The starting design is a nanobody against endoribonuclease YbeY from Spirochaetota, numbered sequentially along each chain rather than by an antibody scheme.

Target: MCNVEIMNQTSYQIRNIEKLIENVLNLLKYEEETEVSIVFSDNKMIQELNLKYRNKDYPTDVLSFPAEMDHFLGDIVISLEKAKEQGEDFKKEVEMLLVHGLLHLLGYDHETNEEDYEKMMSLQNELLEKKSEDITIQ

Starting nanobody: QVQLVESGGGLVQPGGSLRLSCVASGFTLRGKNMNWFRQAPGKEREFVAGVIANIGFTYYADSVKGRFTVSRDDAKNTVYLQMNSLKPEDTGVYYCKRNSRRSGDGLWGQGTQVTVSS

Predicted complex (target, then binder):
Amino acid sequence: MCNVEIMNQTSYQIRNIEKLIENVLNLLKYEEETEVSIVFSDNKMIQELNLKYRNKDYPTDVLSFPAEMDHFLGDIVISLEKAKEQGEDFKKEVEMLLVHGLLHLLGYDHETNEEDYEKMMSLQNELLEKKSEDITIQ
Amino acid sequence: QVQLVESGGGLVQPGGSLRLSCVASGFTLRGKNMNWFRQAPGKEREFVAGVIANIGFTYYADSVKGRFTVSRDDAKNTVYLQMNSLKPEDTGVYYCKRNSRRSGDGLWGQGTQVTVSS
């Protein structure tokens, strides 16, 4: 069971996020009750975050901020503006960014080395192929 | 019982200051995205400021940036809105809101009236 706290600072309406997150956690065999914060932003907001927390002054597509407390995974911040610019399929791009951010919060890339990164990306692709829940964006 | 209760509103002269409080009951504020909204008479509610759940990053509407500050005290389960250099256009009912899942409006407080008038 995952409680999803959504903050949407965009004009897009996104549905079914909680079911997608729970479906992915089930595929990962994650059994703990937990909570995750998801923020949908524009490029301006994520650029401010990227500058403050990563010292990079440009809009990125996703940022993940793991929490240091039990039963709360942390924040995933996604620029829907960036996702629409870079993705061939807006919906699928947002789904990919959600899964990517979730894997980071779960610690699947604790150290930056090529082998661990490739394992994370392979797992990400597997989850996207096996998931049975889709979001909708309007 | 899950609820948000705002307080601290009142009548203040232009250039004055007020500090609003939003006390949460029935749930823990830590881990929740929290916003402040306001509504002037005859107008729709508008976003004022917010704080991101985990990292505590604060963000503001352009009309209040530099004058208002959001803060969160997890030990008191309270979100604050410090309002400085108040202007007549800041007049309205101020609401604190916990954002929710994709459906529904989320959880709103009852509101607290702020009136900026000479």

CDR2 supplies much of the interface, with I55 and F57 against the target helix bearing L49, K52 and Y53, and N54 beside target F65 and F72. CDR1 and CDR3 reach the target strands around E5, M7 and E35, while framework D62 and K65 form salt bridges with target K44 and E48. All structures and binding effects here are computed, and none has been tested experimentally.

## Candidate 1: Y59->W, R101->P

When Y59->W and R101->P are introduced, the predicted complex is tighter. The larger ring at 59 trades target M7 and a hydrogen bond to Q9 for contact with K44 and E48, staying against Q9 and M45. Proline gives up a salt bridge to target E18 and only grazes N3, while binder N99 gains a hydrogen bond to the target I6 backbone. Either substitution could be responsible, and both carry forward.

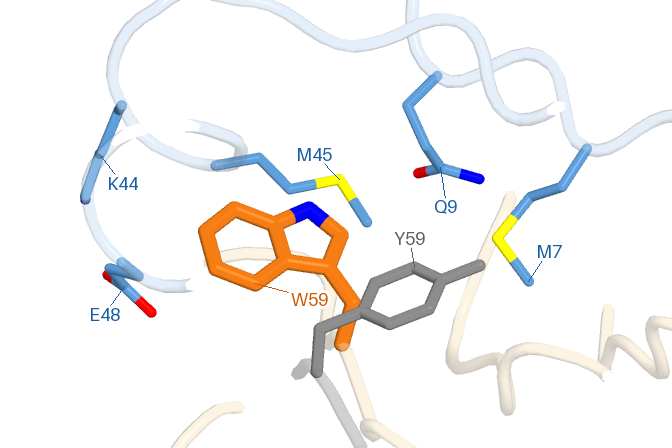
Y59->W near target M7, Q9, K44, M45 and E48, with the old side chain gray, the new one orange and target residues blue. The close-ups each come from a single predicted structure, whose polar contacts are dashed; the text counts only contacts that most of the models share.

## Candidate 2: R30->L, F57->M

The R30->L, F57->M variant is predicted to engage the target less strongly than the running best. Leucine keeps arginine's contact with target M69. Methionine reaches target E48 and L49 but leaves K52 and Y53, and binder K65 loses its salt bridge. A flexible chain may cover this helix less well than a flat ring. Neither substitution stays.

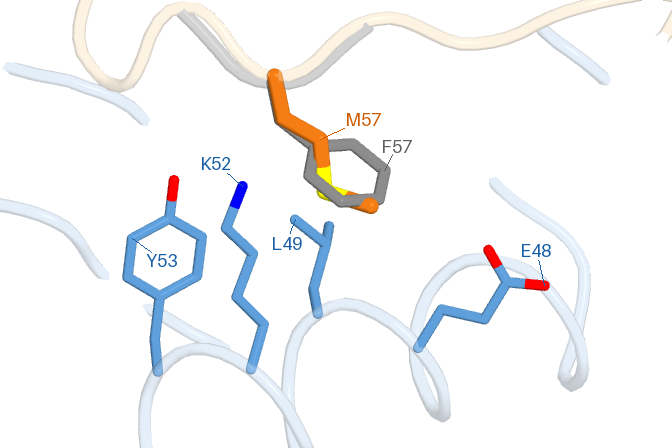
F57->M beside target E48, L49, K52 and Y53.

## Candidate 3: G31->H, G56->D

Our model estimates that G31->H with G56->D boosts binding. Where glycine hardly reached the target, histidine hydrogen-bonds to E35 and rests against M69 and F72, plausibly suiting a patch both acidic and nonpolar. Aspartate only brushes target K52 and Y53. Binder N33 and N54 lose hydrogen bonds to the target backbone but gain others to D75. Both substitutions join the running best.

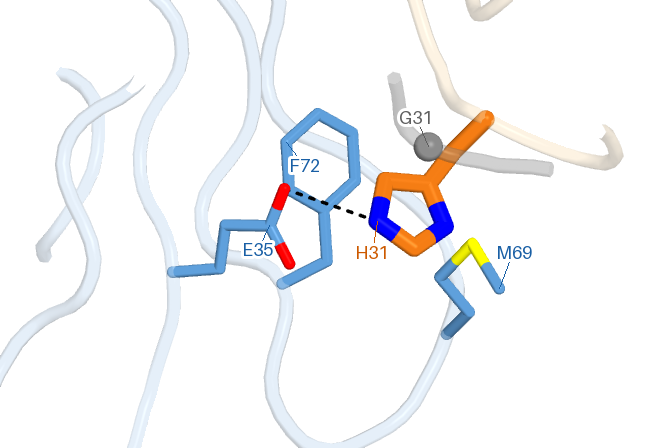
G31->H beside target E35, M69 and F72.

## Candidate 4: F57->I, N99->Q

With F57->I and N99->Q introduced, the modeled complex is much weaker. Isoleucine holds target L49 and Y53 but loses M45, E48 and K52, and glutamine keeps I6 but loses M7. Binder I55 also loses its backbone hydrogen bond to target Y53. Reduced coverage at both sites may explain the drop, and the pair is discarded.

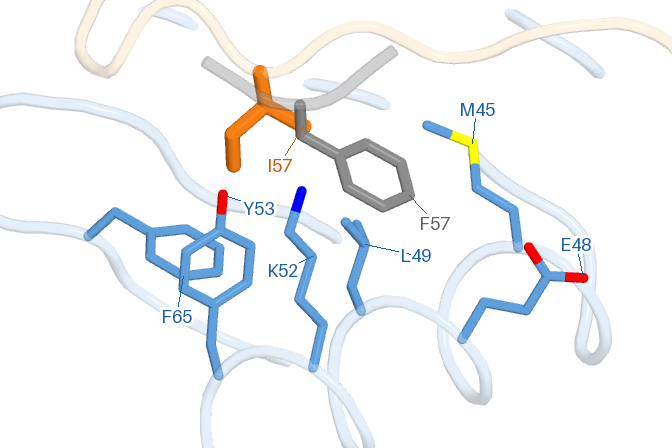
F57->I with target M45, E48, L49, K52 and Y53.

## Candidate 5: I52->D, F57->V

The I52->D, F57->V variant is expected to bind far less strongly than the running best. The model cannot place it reliably, so its contacts are unknown. Binder I52 lay against target V39 and D75, where aspartate would risk charge repulsion, and valine is much smaller than the ring it replaces. Neither is kept.

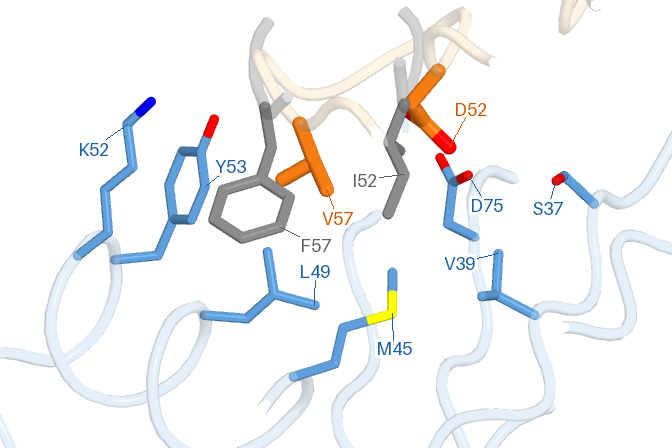
F57->V and I52->D with target V39, L49, Y53 and D75.

## Candidate 6: N54->W, P101->R

Our model estimates that N54->W with P101->R diminishes binding. Tryptophan adds target M69 and shifts a hydrogen bond from the F65 backbone to that of P66, but loses asparagine's bond to D75. Arginine touches target N3 instead of V4, without recovering its original salt bridge. The lost polar contact may outweigh the added bulk, and both are dropped.

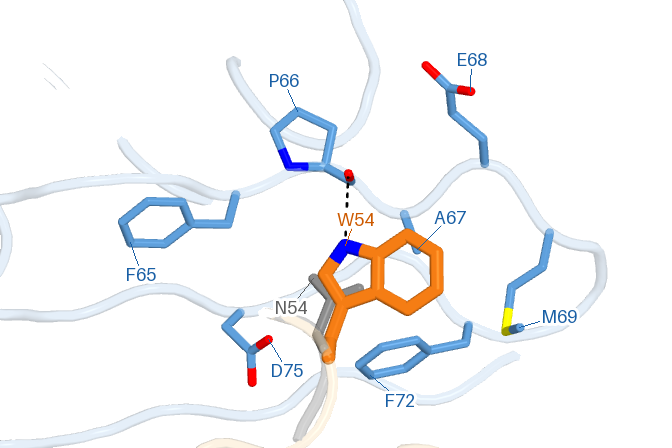
N54->W among target F65, P66, M69, F72 and D75.

## Candidate 7: H31->G, W59->Y

When H31->G and W59->Y restore the starting residues, the predicted complex is weaker. Tyrosine meets the same target residues as tryptophan now does: M7, Q9 and M45. Glycine forfeits target E35, M69 and F72, and binder K32 loses its salt bridges to E5 and E35, pointing to CDR1 as the likelier cause. The running best stands.

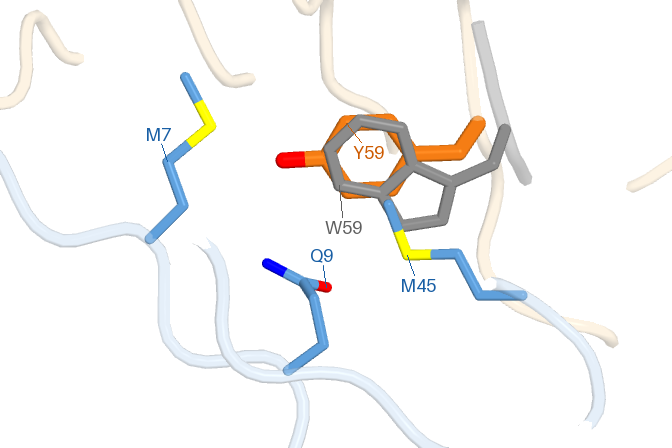
W59->Y against target M7, Q9 and M45.

## Candidate 8: R98->H, R102->P, D105->E

The R98->H, R102->P, D105->E variant is predicted to engage the target more strongly than the running best. Histidine gives up a salt bridge to target E5 and scarcely reaches it. Position 102 goes from no steady contact to grazing target E18, and 105 has none before or after. The contacts do not explain the gain, though proline might stiffen CDR3. All three carry forward.

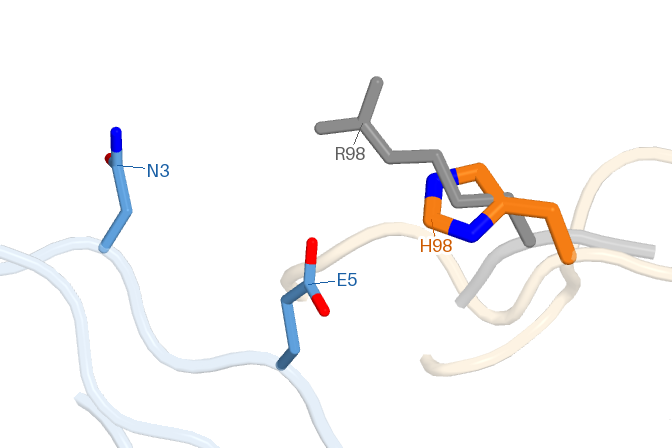
R98->H near target N3 and E5.

## Candidate 9: H31->G, P101->L

Our model estimates that H31->G with P101->L reduces binding. Glycine again loses the hydrogen bond to target E35 and contact with M69 and F72, while leucine only skims V4, where proline nestled. Contacts gained elsewhere apparently do not compensate. This repeat suggests that H31 matters, without isolating it, and both substitutions are set aside.

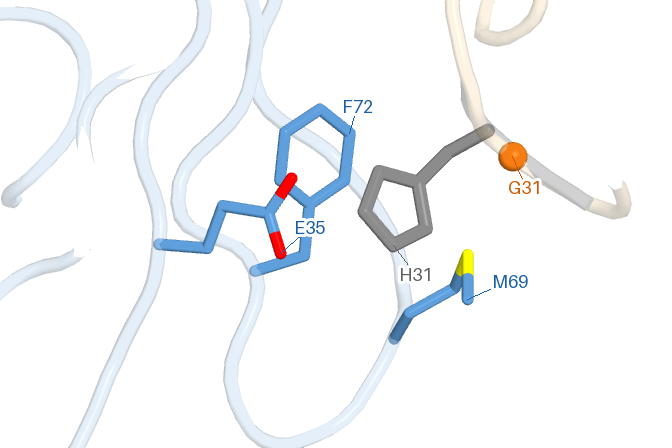
H31->G facing target E35, M69 and F72.

## Candidate 10: N35->Q, S100->Q

Introducing N35->Q and S100->Q gives a tighter predicted complex. Binder N35 fell just short of target M7 and Q9, whereas the longer glutamine lies against M7 and hydrogen-bonds to Q9. Position 100 makes no steady contact either way, but the binder S103 backbone gains a hydrogen bond to target E18. Added reach at 35 is a plausible cause, and both are retained.

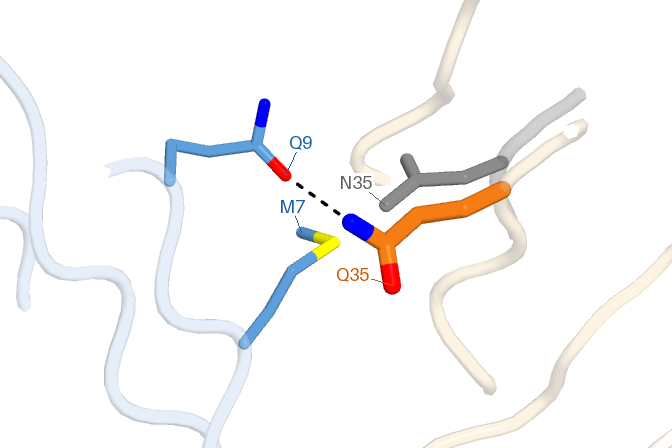
N35->Q next to target M7 and Q9.

## Candidate 11: D56->G, F57->M

The D56->G, F57->M variant is computed to bind far less strongly than the running best. Glycine removes a faint contact with target K52 and Y53 and may loosen CDR2. Methionine retains target E48, L49 and Y53 but loses K52, and binder contacts around target E5 rearrange. These modest changes do not fully explain so large a drop. Neither is kept.

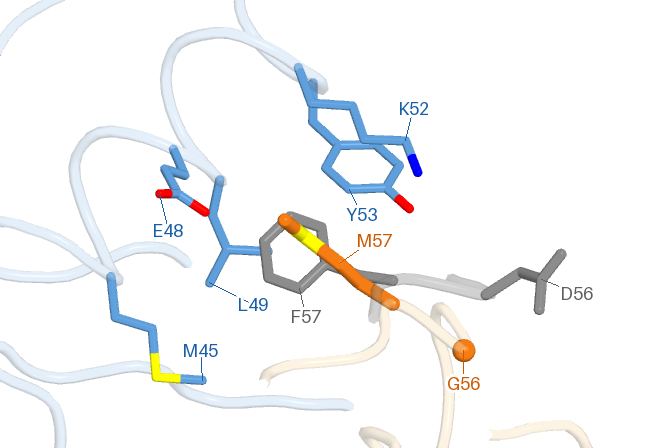
F57->M and D56->G along target E48, L49, K52 and Y53.

## Candidate 12: I52->F, N54->V, F57->L

Our model estimates that I52->F, N54->V and F57->L together sharply diminish binding. No trustworthy binding position emerges. Valine cannot make asparagine's side-chain hydrogen bonds near target F65 and D75, phenylalanine may crowd D75, and leucine removes the ring from the helix. Their shares cannot be separated, and all are dropped.

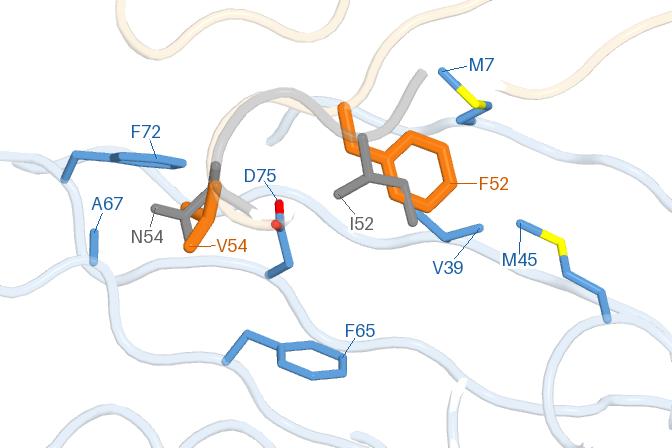
N54->V and I52->F near target F65, A67, F72 and D75.

## Candidate 13: N33->Y, I55->T, F57->G

When N33->Y, I55->T and F57->G are introduced, the predicted complex is far weaker. The binder's placement is again uncertain. Tyrosine may be too large for the site where N33 hydrogen-bonded to target E5 and S37. Threonine offers less nonpolar surface to target Y53 and F65, and glycine leaves no side chain for the helix. The running best is unchanged.

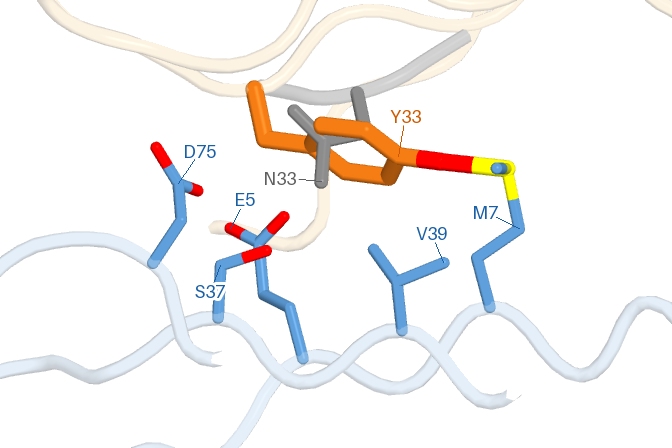
N33->Y near target E5, M7 and S37.

## Candidate 14: V51->W, F57->M

The V51->W, F57->M variant is expected to engage the target much less strongly than the running best. Tryptophan, like valine, hardly touches target M7, so its bulk adds no interface and may disturb CDR2. Methionine keeps only target L49, losing E48, K52 and Y53, and binder N33 loses a hydrogen bond to E5. Both are discarded.

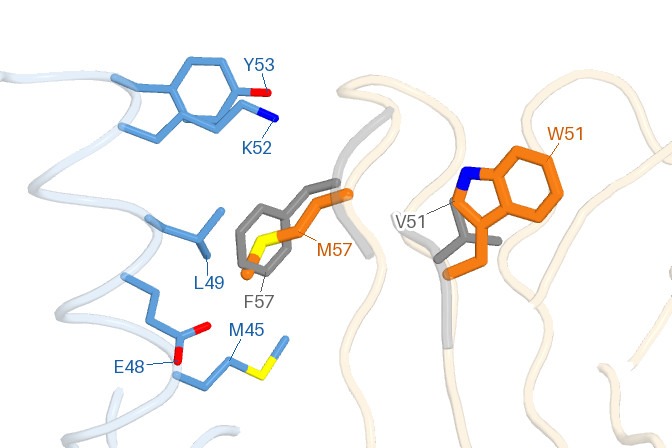
F57->M and V51->W with target E48, L49, K52 and Y53.

## Candidate 15: N99->S, S103->Y

Our model estimates that N99->S with S103->Y weakens binding. Serine at 99 exchanges close contact with target I6 and M7 for a hydrogen bond to the I6 backbone. Tyrosine reaches target I6 and N8 but loses the side-chain hydrogen bond to E18. Binder P101 also leaves target N3 and V4, suggesting that CDR3 shifts. Neither carries forward.

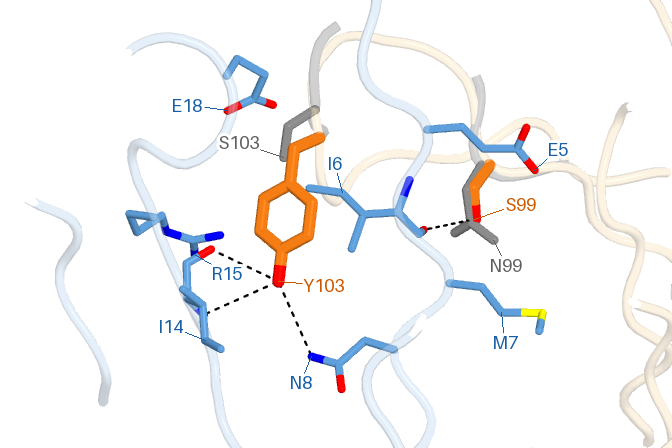
S103->Y and N99->S near target I6, M7, N8 and E18.

## The final design

Candidate 10 is the best overall, with a confidently modeled interface and much stronger predicted binding than the start. It carries G31->H, N35->Q, G56->D, Y59->W, R98->H, S100->Q, R101->P, R102->P and D105->E.

Final nanobody: QVQLVESGGGLVQPGGSLRLSCVASGFTLRHKNMQWFRQAPGKEREFVAGVIANIDFTWYADSVKGRFTVSRDDAKNTVYLQMNSLKPEDTGVYYCKHNQPPSGEGLWGQGTQVTVSS

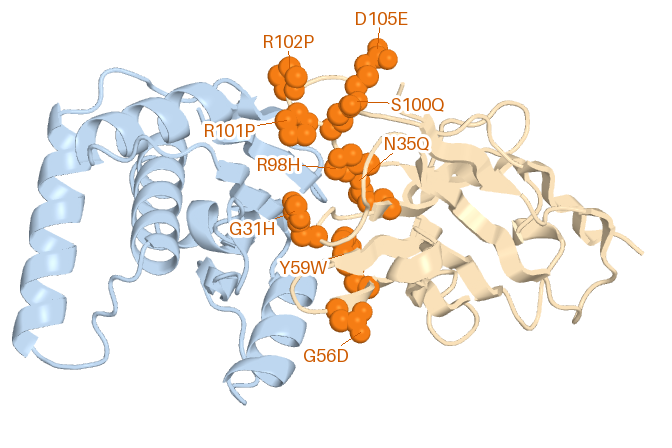
The final complex, with the target pale blue, the binder pale orange and side chains that differ from the start as orange spheres.

## What the target wants

Every candidate changes several residues, so individual preferences are inferences. The predictions favor an aromatic ring at binder 57 across target E48, L49, K52 and Y53, supported by nonpolar I52 and I55. They also favor histidine at 31 against target E35, M69 and F72, and glutamine at 35 and tryptophan at 59 over target M7 and Q9.

Compact hydrogen-bonding side chains appear to suit binder 33, 54 and 103, facing target E5 and S37, D75, and E18, respectively. The favored CDR3 also keeps N99 against target I6 and M7 and has prolines at 101 and 102, doing without its original arginine salt bridges. Framework D62 and K65 retain their charge pairs with target K44 and E48.

The predictions argue most consistently against replacing F57, since every candidate doing so fares worse. They also disfavor combinations that return 31 to glycine, put an acid at 52, or place bulky rings at 33, 51, 54 or 103.